Reshaping a nanobody against a DsrE family protein

The starting design was a 113-residue nanobody, modelled against a DsrE family protein from the Terrabacteria group. It sat with all three CDR loops and part of its framework against a patch of target strands, loops and helices. Every structure and binding outcome here is an in silico prediction, and none was measured.

Target sequence: MKHLVVLWKTSNLTDINELVFPYIYNSKIKKWWDEVEVIIWGDSQRAIYENVVVQNNIKKMMEAGVMFHACKKCAEDLCLIDFLESQNIDVQYTGVLLTERLQSDAKVITF

Starting nanobody: EVQLVESGGGVVQPGGSLRLSCVASRILVRDYQMAWYRQTPGNQRDWLATITRQGGTYYADSVKGRFTVSRDNAKNTVYLQMNSLRPEDTALYYCRDLYYGYWGQGTLVTVSS

A model of the two together, with the target as the first chain:
Amino acid sequence: MKHLVVLWKTSNLTDINELVFPYIYNSKIKKWWDEVEVIIWGDSQRAIYENVVVQNNIKKMMEAGVMFHACKKCAEDLCLIDFLESQNIDVQYTGVLLTERLQSDAKVITF
Amino acid sequence: EVQLVESGGGVVQPGGSLRLSCVASRILVRDYQMAWYRQTPGNQRDWLATITRQGGTYYADSVKGRFTVSRDNAKNTVYLQMNSLRPEDTALYYCRDLYYGYWGQGTLVTVSS
């Protein structure tokens, strides 16, 4: 199984809308990867909170089968746990998750 | 080690219904996103439905409106209710935890007249 993991850190909207999200979505829809998984790590969570377009595109990608995990520690520090959960985004401890993926056959890329 | 055991598969006529169960051990289904997939011979496993820790659900377009994922935390079990079944729903059905990535062994669903 070809498994892509995207460690999504950037809060730059141009990069999100023009590079990060197009690659994630096309990777899943065009079957470039069997599994596409996103870890929402750091200030990217603020970009979600502040931008309805970002929120809507995440919903679209989840409904295409892209997996999302928001870093719980990041969400605690930003006070965004309740907001992320209101968007049906899984909020979980991601250190163990990322470590497991880095030690596996999954390919991990950071944006 | 984590085990996921699917059951409830069988043979059903088009238009029929089945309810699949996935009983977990060594993890609690309340703590993780859980998902259902299916696989036909010679193909990749296709994602069907996800249930989040807080109970949010998402579905692939091919099953939306016909399939419902749910969870019973007391029984440590995830369910897939499948209605209005079609011949193209014939497949081996798997549950999966989306954190550790464990798979069950699968349960076969055959839809034929």

Residues are numbered sequentially along each chain, without an antibody numbering scheme. In CDR3, Tyr99 lay against target Gln92 and Leu97, Leu98 rested on target Met67, and Arg96 formed a salt bridge with target Glu35. CDR1 and CDR2 made hydrogen bonds largely involving backbone atoms, while framework Trp47 covered target Glu63, Ala64 and Gly65. Each round made one or more replacements in the current lead, the best design up to that point.

The first round tried p.Gln33Arg in CDR1, and predicted affinity fell sharply. Gln33 had hydrogen-bonded to the backbone of target Phe68 and leaned on target Asp90. With arginine, the nanobody could no longer be placed with confidence. A positive charge near an aspartate looks attractive, but this long, charged side chain may have been hard to accommodate. The starting design remained the lead.

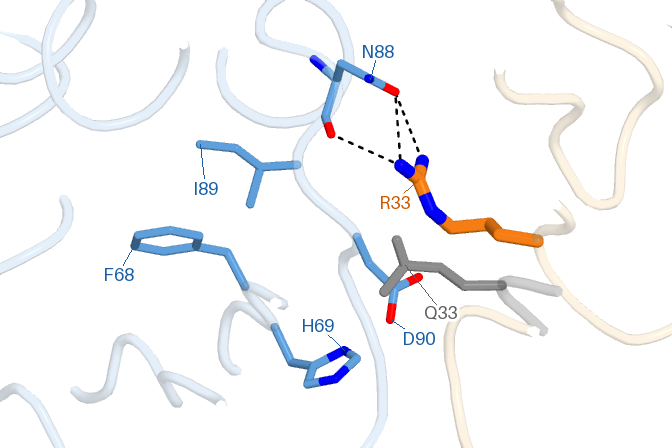
The p.Gln33Arg site with target Phe68, His69 and Asp90, showing the old side chain in gray, the new one in orange and target residues in blue. The close-ups each come from a single predicted structure, whose polar contacts are dashed; the text counts only contacts that most of the models share.

Next, p.Tyr59Leu in CDR2 seemed to leave predicted complex formation unaffected. Tyrosine and leucine both merely grazed target Glu63, so the ring probably had little to contribute. The replacement was not kept.

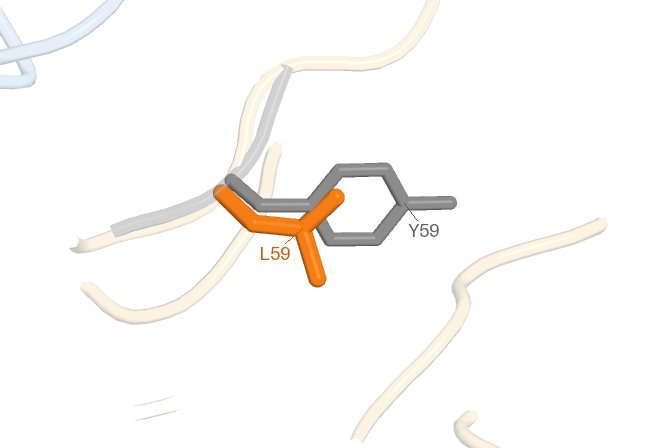
The p.Tyr59Leu site, with no target residue near enough to be drawn.

With p.Tyr99Pro in CDR3, the nanobody was predicted to bind far more loosely. Besides resting on target Gln92 and Leu97, Tyr99 had hydrogen-bonded to the backbone of target Tyr93 and used its own backbone to bond with target Arg101. The proline variant had no reliable binding position. Proline removes both the aromatic ring and the backbone NH, and it constrains the loop, any of which could have mattered. Tyr99 stayed.

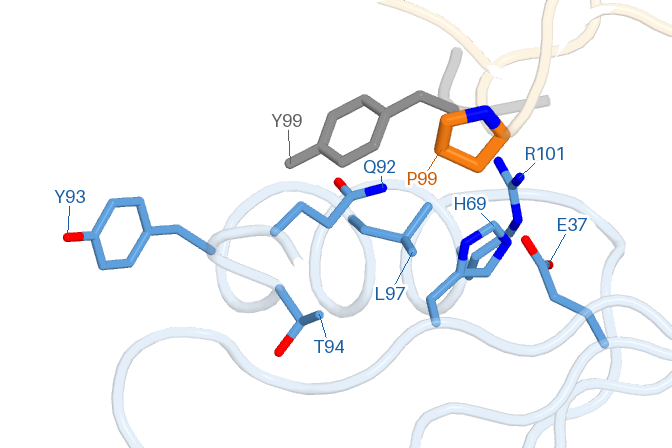
The p.Tyr99Pro site with target Gln92, Tyr93, Leu97 and Arg101.

Computed binding strength for p.Leu28Ser, in CDR1, came out higher than for the current lead. Neither residue touched the target consistently, so the contacts did not explain the gain. A small polar residue may simply have suited the loop better. This variant became the lead.

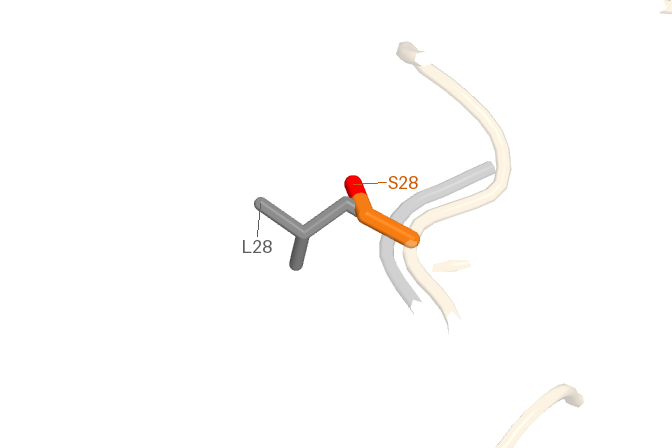
The p.Leu28Ser site, with no target residue within drawing range.

Under p.Gly101Leu in CDR3, predicted affinity went up. Glycine had made no lasting contact, whereas leucine settled against target Arg101. Arginine has a hydrocarbon stretch below its charged tip, which can make a good partner for a nonpolar side chain. That added packing plausibly outweighed the loss of a hydrogen bond between framework Tyr37 and target Glu35. Leu101 was carried forward alongside Ser28.

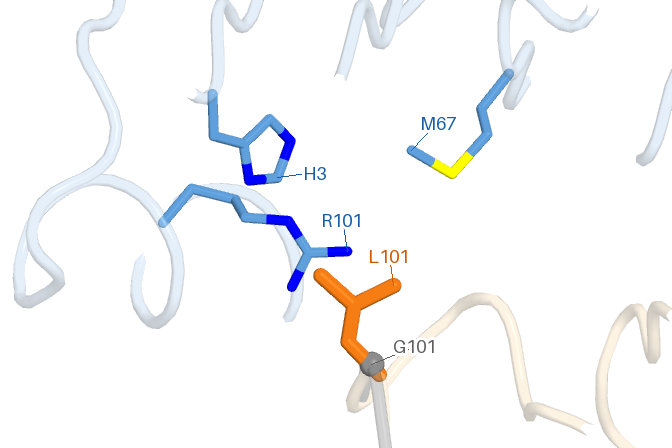
The p.Gly101Leu site with target His3, Met67 and Arg101.

Relative to the current lead, p.Asp31Tyr in CDR1 made no real difference to modelled complex formation. Both residues bonded to target Gln92 through their own backbone, a contact that needs no particular side chain. Asp31 was retained.

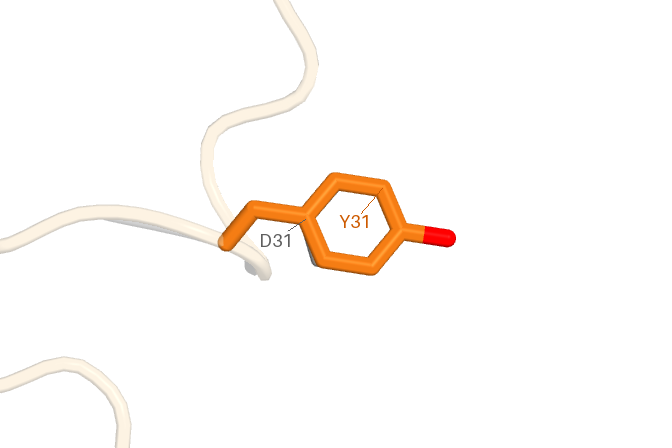
The p.Asp31Tyr site, with no target residue close enough to appear.

The following round paired p.Thr52Arg in CDR2 with p.Tyr100His in CDR3, and the variant was predicted to bind much more loosely. Thr52 had only brushed target Asn88 and Asp90, while arginine pressed against Asn88, as binder Tyr58 now did too. Histidine gave up the faint contact Tyr100 had with target Val96, and binder Tyr99 lost its hydrogen bond to the backbone of target Leu97. The bulky arginine may have shifted the fit, or histidine may have unsettled CDR3, but the two effects could not be separated. Both replacements were dropped.

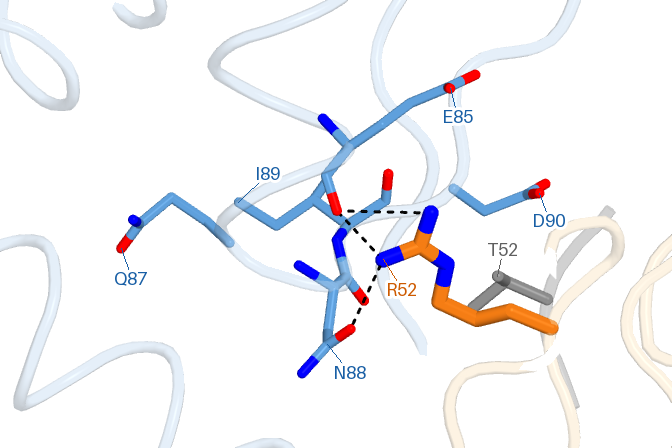
The p.Thr52Arg site with target Glu85, Asn88 and Asp90.

For p.Gln54Asn in CDR2 together with p.Leu98Gln in CDR3, predicted binding strength was higher than for the current lead. The shorter Asn54 still lay against target Glu85. Like leucine, Gln98 rested on target Met67 and bonded through its backbone to target His69. Elsewhere, binder Leu101 gained packing on Met67, and binder Gln33 lost a hydrogen bond to His69. Fuller coverage of the nonpolar methionine may have helped, though neither replacement could be credited alone. Both entered the lead.

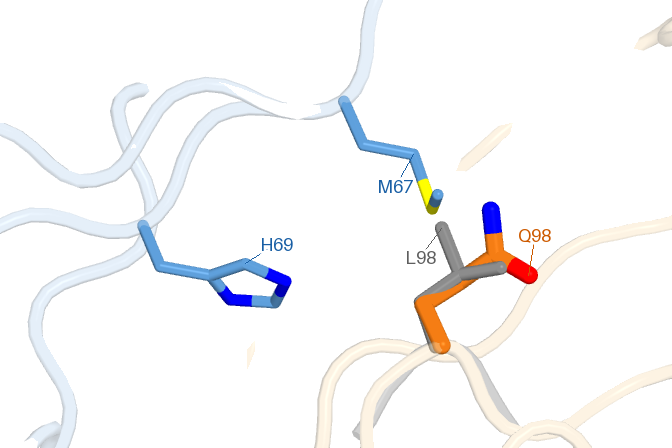
The p.Leu98Gln site with target Met67 and His69.

Under p.Asp31Thr, predicted affinity held steady. Threonine preserved the backbone hydrogen bond to target Gln92, just as tyrosine had, reinforcing the idea that side-chain size and charge mattered little here. The lead was unchanged.

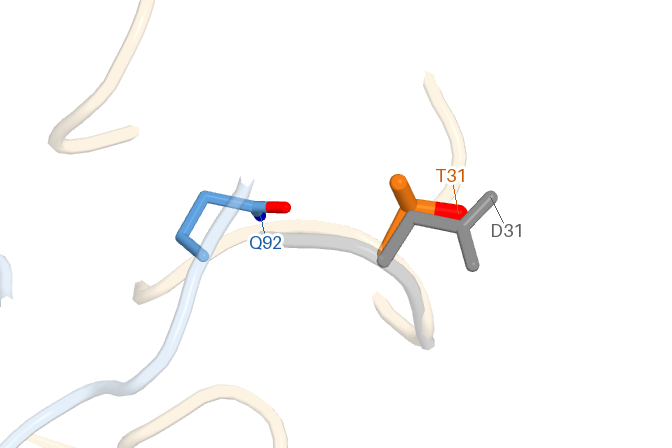
The p.Asp31Thr site with target Gln92.

In CDR3, p.Arg96Ile appeared neither to favor nor to disfavor the modelled complex. The salt bridge to target Glu35 disappeared, isoleucine found no stable partner, and binder Leu101 slipped off target Met67. However, binder Tyr37 now packed against and hydrogen-bonded to Glu35, and the backbone of binder Gln98 bonded to target Arg101. These contacts may have compensated, suggesting that the salt bridge was replaceable. The lead kept Arg96.

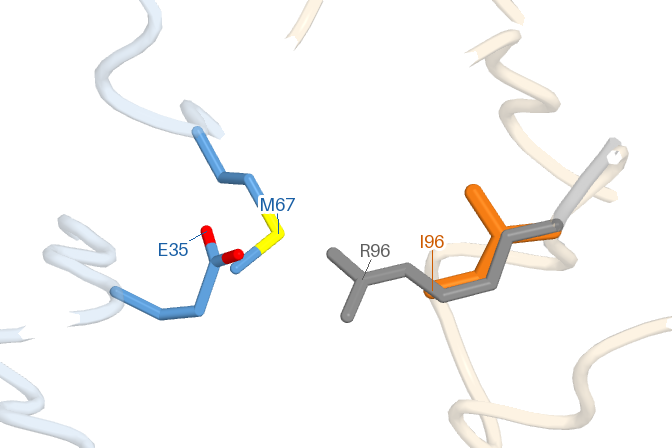
The p.Arg96Ile site with target Glu35 and Met67.

Combining p.Arg53Lys in CDR2 with p.Gln98Leu gave a nanobody expected to bind more loosely. Arg53 had bonded through its backbone to target Asp90 while sitting near the like-charged target Lys72. Lysine instead bonded to the backbone of target Val91. Leu98 kept glutamine's contacts with target Met67 and His69, but binder Leu101 lost its packing on Met67. New contacts from binder Tyr32 to target Gln92 and binder Asn54 to target Glu85 were apparently not enough. The result fitted a preference for Gln98, although lysine could equally have been responsible. Neither was adopted.

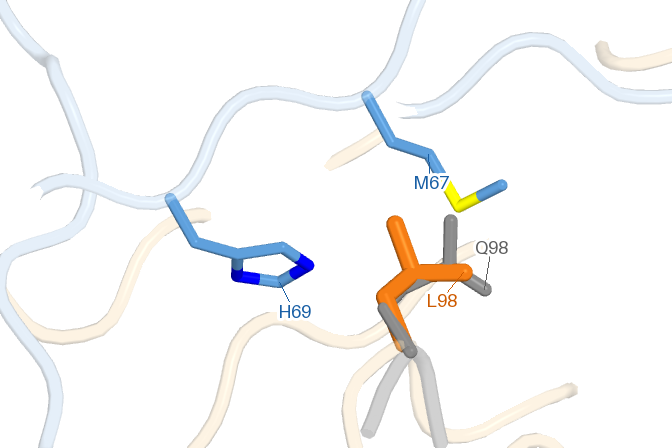
The p.Gln98Leu site with target Met67 and His69.

Modelled binding strength for p.Gln98Tyr was lower than for the current lead. Tyrosine still rested on target Met67, but its backbone bonded to target Arg101 instead of His69. Binder Leu101 again left Met67, while binder Gln33, Arg53 and Asn54 picked up contacts. The ring may have nudged CDR3 into a poorer arrangement. Losing the Leu101 contact was unlikely to be the whole story, since p.Arg96Ile had lost it without penalty. Gln98 stayed.

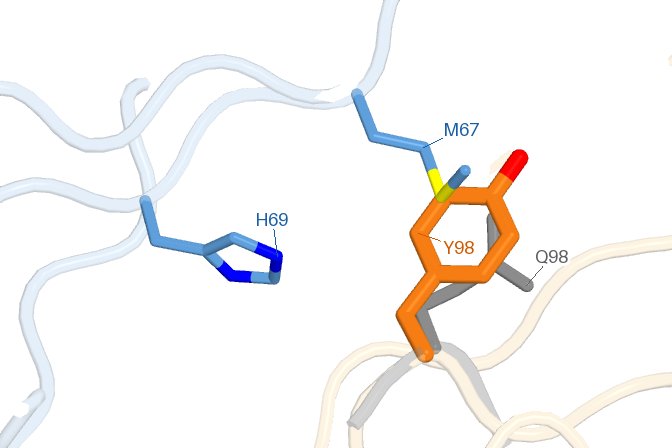
The p.Gln98Tyr site with target Met67 and His69.

Under p.Arg96Glu, predicted affinity went down. The salt bridge gave way to a negative charge beside target Glu35. Binder Tyr37 and Gln98 gained the same hydrogen bonds as in the isoleucine variant, and binder Leu101 reached target His3. Since an uncharged residue had been tolerated here, repulsion was a likelier cause than the missing salt bridge. The replacement was discarded.

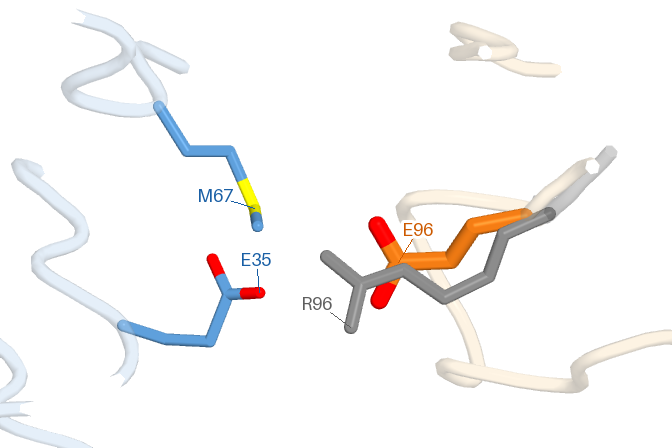
The p.Arg96Glu site with target Glu35 and Met67.

Together, p.Gln33Phe and p.Tyr58Ile, in CDR1 and CDR2, left predicted complex formation about where it was. Gln33 had been resting on target His69 and Asp90, whereas phenylalanine lay along target Asn88, Ile89 and Asp90. Isoleucine kept the contact with target Met62 and added Glu63 and Asn88. Binder Arg53 traded its backbone bond for salt bridges with target Glu85 and Asp90, and binder Asn54 came off Glu85. Gains and losses may have cancelled. The fit of phenylalanine also suggested that bulk alone had not been arginine's problem at position 33. The lead did not change.

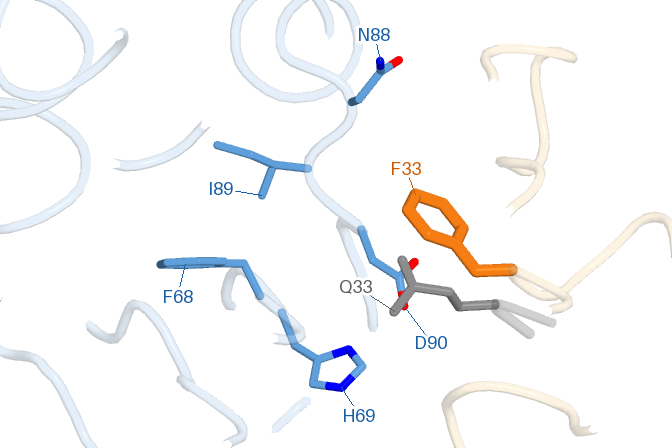
The p.Gln33Phe site with target His69, Asn88, Ile89 and Asp90.

With p.Tyr58Asn and p.Arg96Met, the nanobody was predicted to bind much like the current lead. Asparagine stayed against target Met62 and added a hydrogen bond to the backbone of target Asn88. Methionine exchanged the salt bridge with target Glu35 for nonpolar packing on target Met67, while binder Gln98 and Leu101 gained contacts with target Arg101 and His3, respectively. Both positions seemed adaptable, though opposing effects could have been hidden in the pair. Neither replacement was kept.

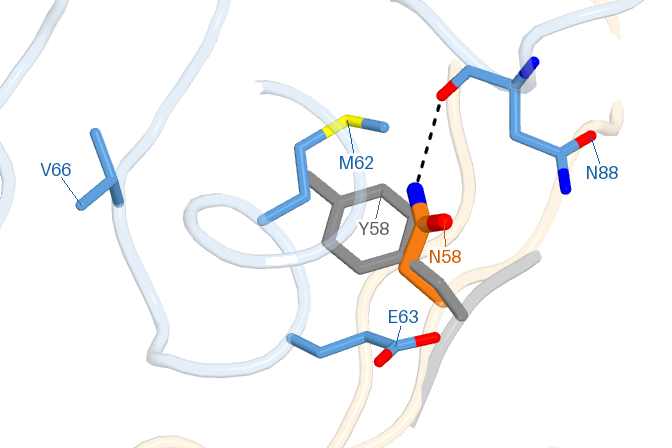
The p.Tyr58Asn site with target Met62, Glu63 and Asn88.

Predicted binding strength for p.Tyr99Arg was lower than for the current lead. Arginine kept the packing on target Leu97 and the backbone bond to target Arg101, and it made a salt bridge with target Glu100. But it lost tyrosine's packing on target Gln92 and its hydrogen bonds to the backbones of target Tyr93 and Leu97, and it put a positive charge near target Arg101. Binder Asp31 and Arg53 also lost their backbone bonds. Taken with the proline result, this suggested that tyrosine's ring and hydroxyl suited the site especially well. Tyr99 was retained.

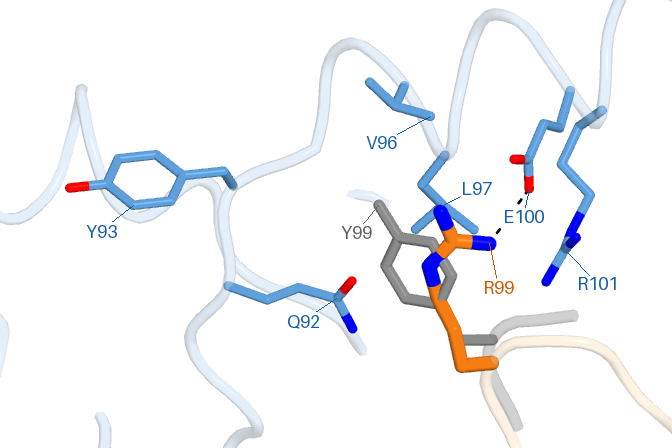
The p.Tyr99Arg site with target Gln92, Tyr93, Leu97, Glu100 and Arg101.

The best design overall carried p.Leu28Ser, p.Gln54Asn, p.Leu98Gln and p.Gly101Leu. It was predicted to bind far more strongly than the starting nanobody, with a confidently modelled interface.

Final nanobody: EVQLVESGGGVVQPGGSLRLSCVASRISVRDYQMAWYRQTPGNQRDWLATITRNGGTYYADSVKGRFTVSRDNAKNTVYLQMNSLRPEDTALYYCRDQYYLYWGQGTLVTVSS

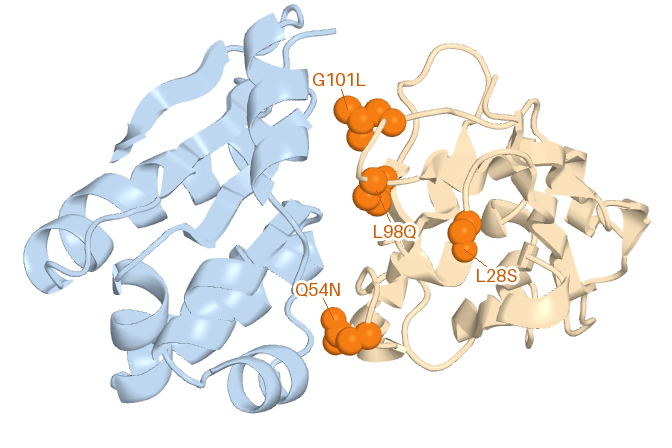
The whole final complex, with the target in pale blue, the nanobody in pale orange and the side chains that differ from the start as orange spheres.

For this target, the predictions favored an interface built around CDR3, with tyrosine at binder position 99 against target Gln92 and Leu97, and leucine at 101 against target Met67 and Arg101. They favored glutamine over tyrosine at 98, where it brought a gain when paired with asparagine at 54, and serine over leucine at 28, away from the interface. Framework Trp47 and Gln44, the latter bonded to target Asp34, supported the modelled fit but were never varied.

Binder positions 31 and 59 accepted the alternatives tried, as did 58 in paired replacements. Position 96, facing target Glu35, could be positive or nonpolar, and 33 accommodated glutamine or, in a pair, phenylalanine. The predictions argued against glutamate at 96, arginine at 33, and proline or arginine at 99, as well as Arg52 combined with His100 and Lys53 combined with Leu98. Overall, they favored close packing and backbone hydrogen bonds, and none of the added charges improved predicted binding.